Scientist: The target is a bacterial transcriptional activator domain-containing protein from Streptomyces.

Target sequence: MLLDDGDLDAAWREAIGRADDRQLQRLADLSRETRLVDALAVYLRLVGQLKEPTGDRVYERMARLLLDARACHRALGTEEEFTACLAALRTELKRRRKLMSILDRHGL

Starting minibinder: EEEEEEEEKRREELALKNYREIVAAFREAREILEPSGSEEGKEEVKKLLEEVRNFLEKTPDAIYLFAYFDAMASEFRSVLQ

Computed backbone of the complex, before any changes:
């Protein structure tokens, strides 16, 4: 069972191999200042899992996860790498015009 | 308590170190391909990216960095194919 008492190191150890996507996202959100690299990696993992499904809900969730990843990259000083990652994602999924529009609306 | 805090500091330092090595590898790959995209340069980049992937497979606590690696590696997919 994940502890929700601020002991983030113990929570991350328990989450490896056990936590579902929602638990991982919540843990990443709580850990953005103390485990920034791990949070970034979780956000990108979740984005990758959203590449196969379609629909407005999926696309909106992907956009918000990308905003979270951008914030992590900015905090790490590696925004150039986020820009490259986003460009590659847009190229891979360019046929999904609704997704492209949704990303545009979020300033991505 | 103090022992647990010291282990957390070491883990964060290692995670940051591994992240920076991946970033450096991708930046190097871009520099290698930027002048011309020669066949020699493409082979060098393939080798470099394979070394990063192998490193991550052998590194404990790096499992989530594979998602970052895969996302960044897609930039090179068409150029290297």

Colleague: Every structure and binding outcome here is computed, not measured.

Scientist: Is binder Arg27 to Lys, in helix 1, an upgrade over the starting design, our reference?

Colleague: No, it's predicted to be a sideways move. The positive charge stays, and neither version docks convincingly.

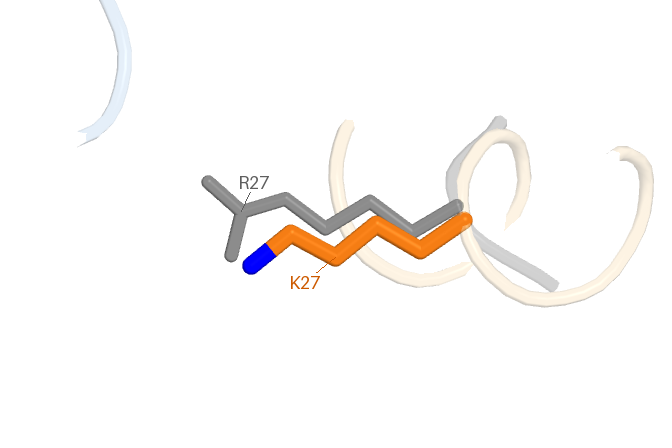
Arg27 to Lys is overlaid with the old side chain gray and the new orange; target residues, blue in close-ups, are too distant to appear. In every panel, a dashed line is a polar contact in that particular model; the text goes by what most predictions agree on, which may be fewer bonds.

Scientist: Would Tyr64 to Ser, in helix 3, help or hurt?

Colleague: Neither, really, in the prediction. An aromatic ring gives way to a small polar side chain, and the binder's placement remains uncertain.

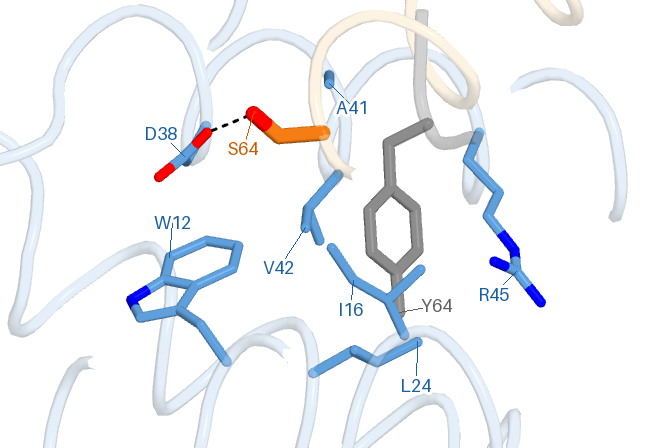
Tyr64 to Ser, with target Trp12, Ile16 and Asp38.

Scientist: Characterise the outcome of Glu8 to Lys in helix 1, with Ala71 to Ile and Met72 to Lys in helix 3.

Colleague: Impaired predicted binding. The mutant reverses a charge, adds branching and charges a hydrophobic position, but I can't separate those effects.

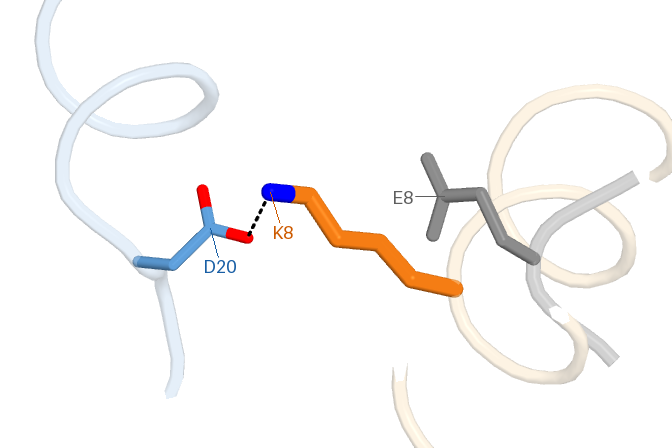
Glu8 to Lys, overlaid, with target Asp20.

Scientist: After Arg11 to Gln, Tyr19 to Ile and Val23 to Gln, all in helix 1, does it bind more or less avidly?

Colleague: Less avidly, the prediction suggests. It gives up a charge, a ring and a small hydrophobic group, with no reliable contacts to show which matters.

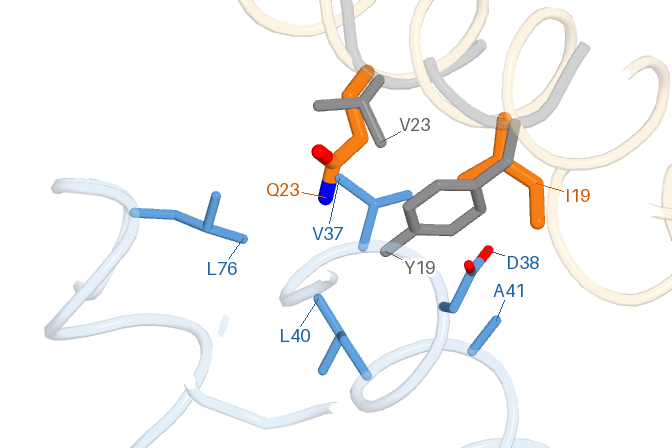
Tyr19 to Ile and Val23 to Gln, overlaid, with target Val37, Leu40 and Leu76.

Scientist: Do Ala15 to Phe, in helix 1, and Ala71 to Asn bring stronger binding?

Colleague: No, modelled binding weakens. Phenylalanine is bulky and asparagine suits helices poorly, so either could be responsible.

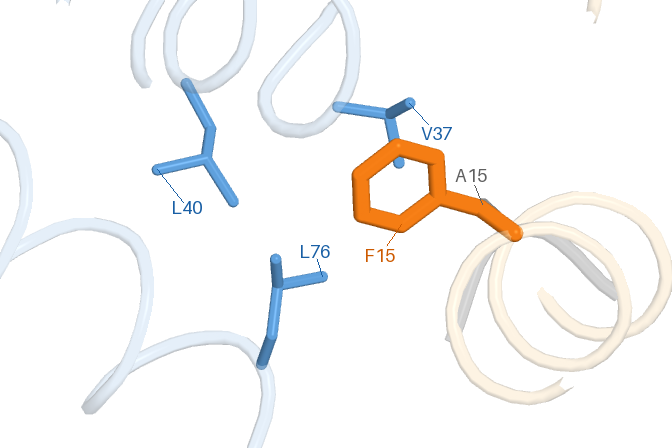
Ala15 to Phe, overlaid, with target Val37, Leu40 and Leu76.

Scientist: Is Glu4 to Asp, early in helix 1, an upgrade?

Colleague: No, a sideways move, as computed. The acid gets shorter and docking stays unresolved.

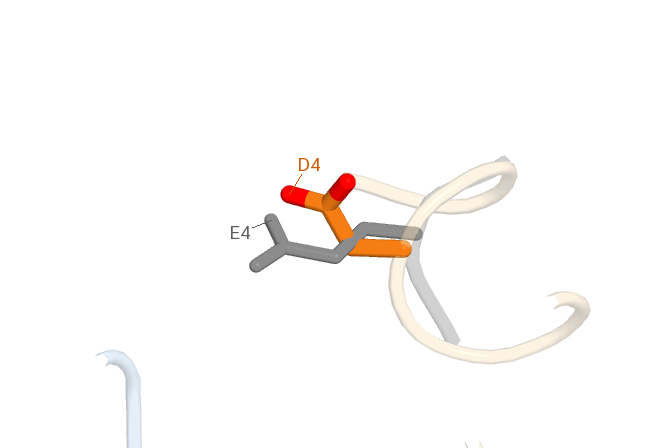
Glu4 to Asp, overlaid, with no target residue near enough to draw.

Scientist: Would Glu8 to Tyr, Leu16 to His and Arg27 to Ala help or hurt?

Colleague: They're predicted to hurt. Helix 1 loses two charges and a leucine, but without a trustworthy complex the cause is unclear.

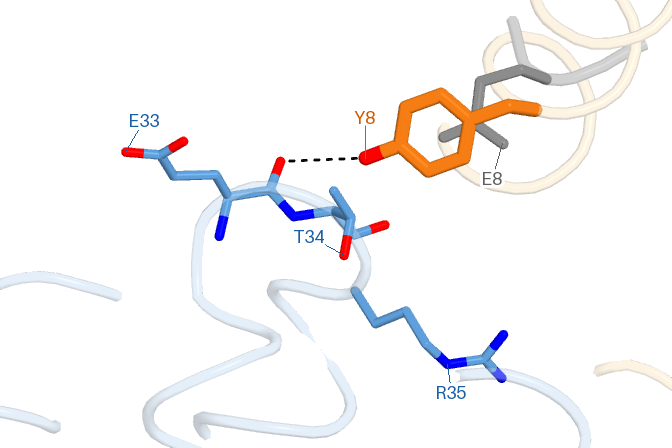
Glu8 to Tyr, overlaid, with target Glu33, Thr34 and Arg35.

Scientist: How would you characterise Arg11 to Gln alone?

Colleague: Unchanged predicted binding, still without settled docking. That suggests the earlier loss involving this change owed more to positions 19 or 23.

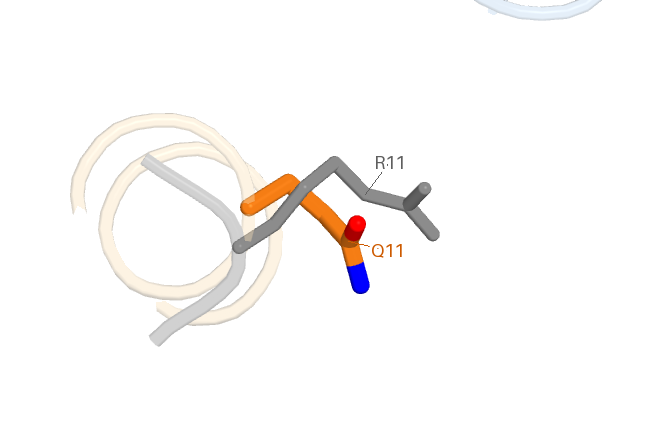
Arg11 to Gln, overlaid, with no target residue in range.

Scientist: After Tyr68 to Trp, in helix 3, is binding more or less avid?

Colleague: More avid, as modelled, and a credible complex emerges. The larger ring rests against target Leu40 and Ala41, plausibly anchoring the binder on that hydrophobic patch. This mutant becomes the reference.

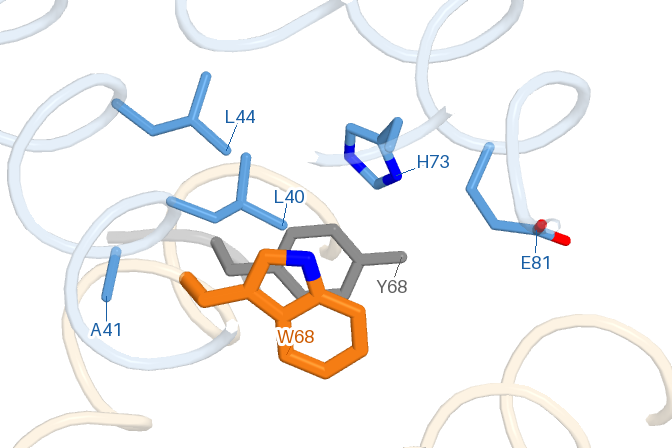
Tyr68 to Trp, with target Leu40, Ala41 and Leu44.

Scientist: Do Arg11 to Lys and Arg27 to Gln strengthen binding?

Colleague: No, predicted binding weakens sharply. In the reference, Arg11 forms a salt bridge with target Asp9, despite target Arg35 nearby, and Arg27 lies against target Glu81 and pairs with its charge. The mutant no longer docks reliably, perhaps because those pairings steadied this arrangement.

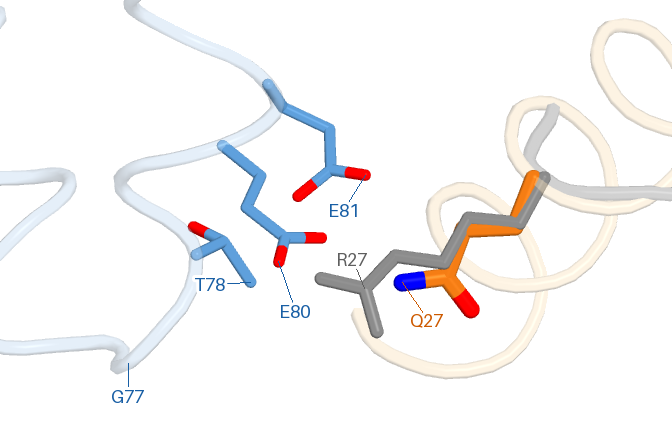
Arg27 to Gln, laid onto the reference pose, with target Glu80 and Glu81.

Scientist: Is Trp68 back to Tyr, with Glu75 to Gln in helix 3, an upgrade?

Colleague: Yes, a large predicted upgrade, and our new reference. Tyr68 keeps the contacts with target Leu40 and Ala41, reaches Leu44 and hydrogen-bonds to His73. Binder Arg30 now meets target Ala84, and binder Met72 meets target Leu44. Meanwhile, binder Tyr19 loses its hydrogen bond to target His73, and Arg27 its bridge to target Glu81.

Scientist: Which change accounts for that?

Colleague: This mutant differs from the start only by Gln75, which points to that change. Its contacts don't explain why, since both glutamate and glutamine only graze target Ala84 and Ala88. Removing a negative charge may ease the approach to a target helix bearing Glu81 and Glu92.

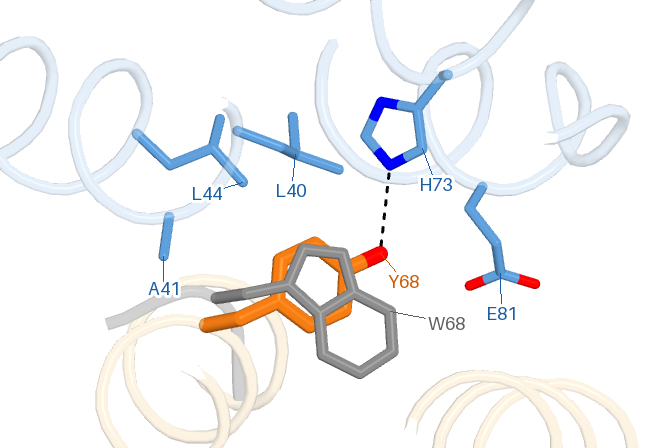
Trp68 to Tyr, with target Leu40, Leu44 and His73.

Scientist: Would Arg27 to Lys and Tyr64 to Ser together help or hurt?

Colleague: Hurt, by the prediction. Arg27's salt bridge, now with target Glu80, fades to a glancing touch. Tyr64 nestles against target Trp12, Ile16, Asp38 and Val42, whereas serine reaches only Asp38, adding a hydrogen bond. That bond apparently can't cover the combined losses.

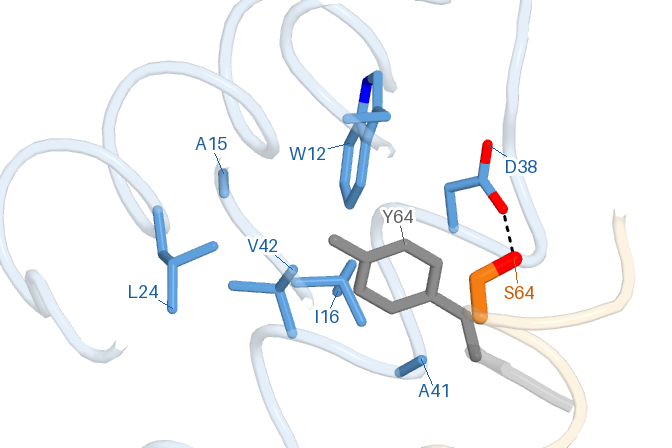
Tyr64 to Ser, with target Trp12, Ile16, Asp38 and Val42.

Scientist: Characterise the outcome of Glu12 to Phe, in helix 1.

Colleague: Greatly impaired binding, as computed. Glutamate skims target Thr34, Arg35 and Leu36, while phenylalanine presses on Thr34. Losing an acid near that arginine may contribute, but the contacts don't explain so large a drop.

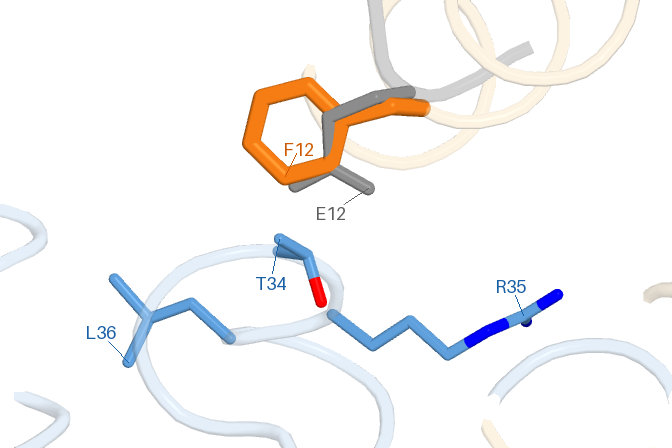
Glu12 to Phe, with target Thr34, Arg35 and Leu36.

Scientist: After Arg11 to Lys and Leu16 to Tyr, does it bind more or less avidly?

Colleague: Less avidly, it seems from the prediction. Lys11 avoids Arg11's close approach to the like-charged target Arg35 but finds no lasting partner. Tyr16 leans on target Leu76, where leucine only brushed Val37 and Leu76. Both look harmless, so the loss goes unexplained.

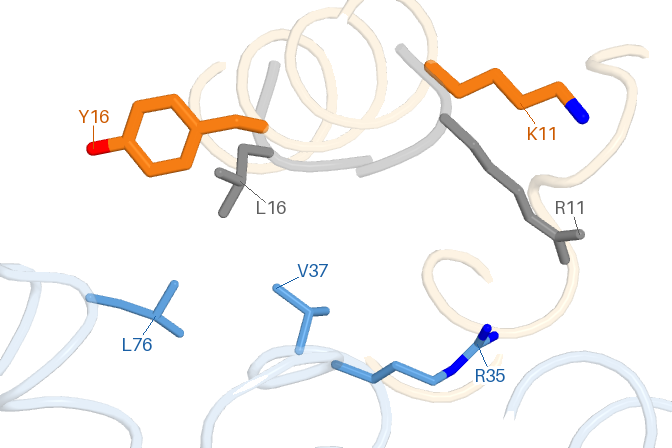
Arg11 to Lys and Leu16 to Tyr, with target Arg35, Val37 and Leu76.

Scientist: Do Ile22 to Val, Tyr64 to Phe and Met72 to Leu give stronger binding than the reference?

Colleague: No, expected binding is far weaker. Position 22, in helix 1, makes no consistent target contact either way. Phe64 keeps its hydrophobic partners but, lacking the hydroxyl, loses target Asp38. Flexible Met72 spans target Leu44, Glu81 and Cys85, while branched leucine reaches only Cys85.

Elsewhere, binder Tyr19 replaces Tyr68 in bonding to target His73, binder Arg27 returns to target Glu81, and binder Arg30 leaves target Ala84. These conservative changes seem to shift the interface, though none can be singled out.

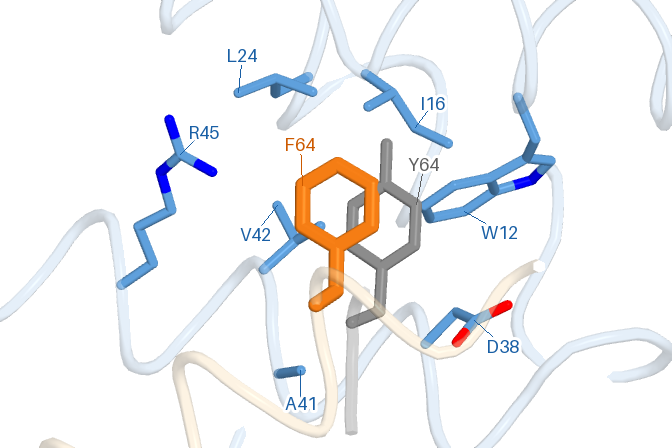
Tyr64 to Phe, with target Trp12, Ile16, Asp38 and Val42.

Scientist: Is Ala15 to Gln, with Arg27 to Lys and Tyr64 to Ser, an upgrade?

Colleague: Yes, it's a predicted upgrade, and all three changes enter the reference. Ala15 had no stable partner, but Gln15 lies against target Val37 and hydrogen-bonds to Asp38. Ser64 again trades broad packing for a bond to Asp38, and Lys27 gives up the bridge to target Glu80. Binder Glu8 gains a salt bridge with target Arg35, while binder Leu65 and Tyr68 lose target Val37 and Ala41, respectively.

The other two changes were unfavorable together without Gln15, so it makes the difference here, probably by reaching the valine while offering an amide to the acid.

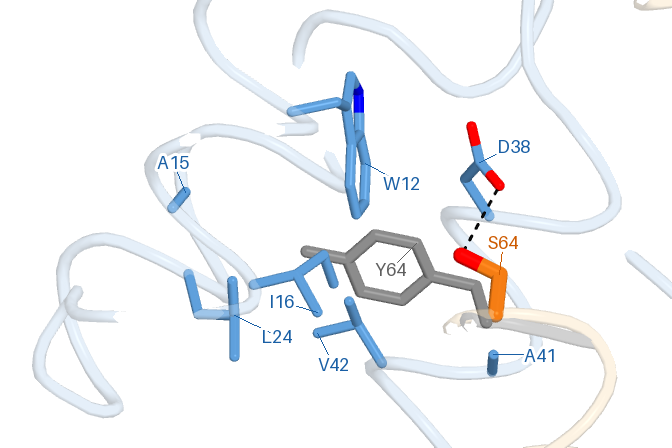
Tyr64 to Ser, with target Ile16, Asp38 and Val42.

Scientist: Would Glu12 to Gln, with Lys47 to Gln and Lys58 to Ser in helix 2, help or hurt?

Colleague: Neither, really, as modelled, so the reference stays. Glu12 grazes target Thr34, and the similarly sized glutamine grazes Thr34 and Arg35. The helix 2 positions have no persistent target contact before or after. This suggests phenylalanine's trouble at position 12 was bulk or hydrophobicity more than lost charge.

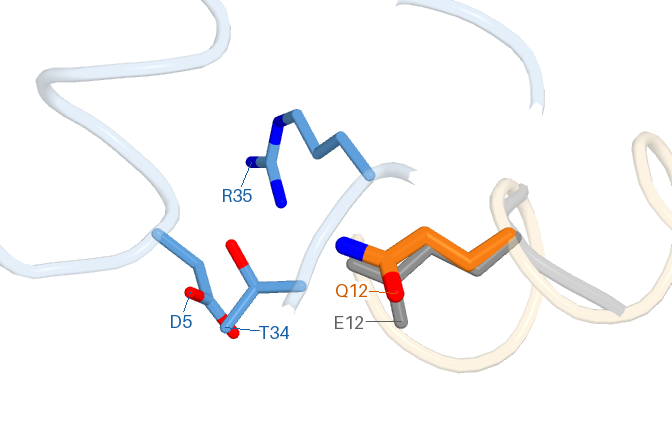
Glu12 to Gln, with target Asp5, Thr34 and Arg35.

Scientist: Which design comes out best?

Colleague: The one carrying Ala15 to Gln, Arg27 to Lys, Tyr64 to Ser and Glu75 to Gln. It's predicted to bind far better than the start, with a confidently modelled interface.

Final sequence: EEEEEEEEKRREELQLKNYREIVAAFKEAREILEPSGSEEGKEEVKKLLEEVRNFLEKTPDAISLFAYFDAMASQFRSVLQ

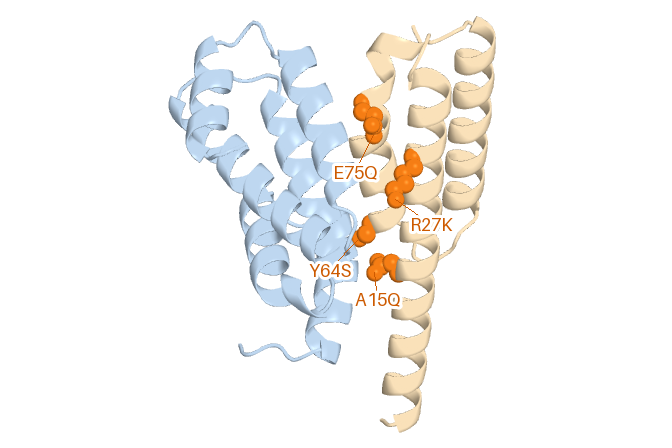
The final complex, with the target pale blue, the binder pale orange and side chains differing from the start as orange spheres.

Scientist: What does this target want from a binder?

Colleague: The predictions favor hydrophobic packing from helices 1 and 3. Aromatic Tyr19 covers target Val37, Leu40 and Leu76 and hydrogen-bonds to Thr78, while Tyr68 meets target Leu40, Leu44 and His73. Binder Ala71 and flexible Met72 share target Leu44, binder Val23 meets target Thr78 and Glu81, and binder Ile63 covers target Ile16.

Around that core, they favor neutral glutamine at binder position 75 and a hydrogen-bond donor at 15 long enough to reach target Asp38. Binder Glu8, Arg30 and Arg77 supply opposite charges for target Arg35, Glu81 and Glu92, respectively. Ser64 and Lys27 are tolerated alongside Gln15, with no demonstrated benefit of their own.

The predictions argue against glutamate at 75 and phenylalanine at 12. They also suggest caution in replacing binder Tyr19, Val23, Ala71 or Met72, though those losses all come from combined changes.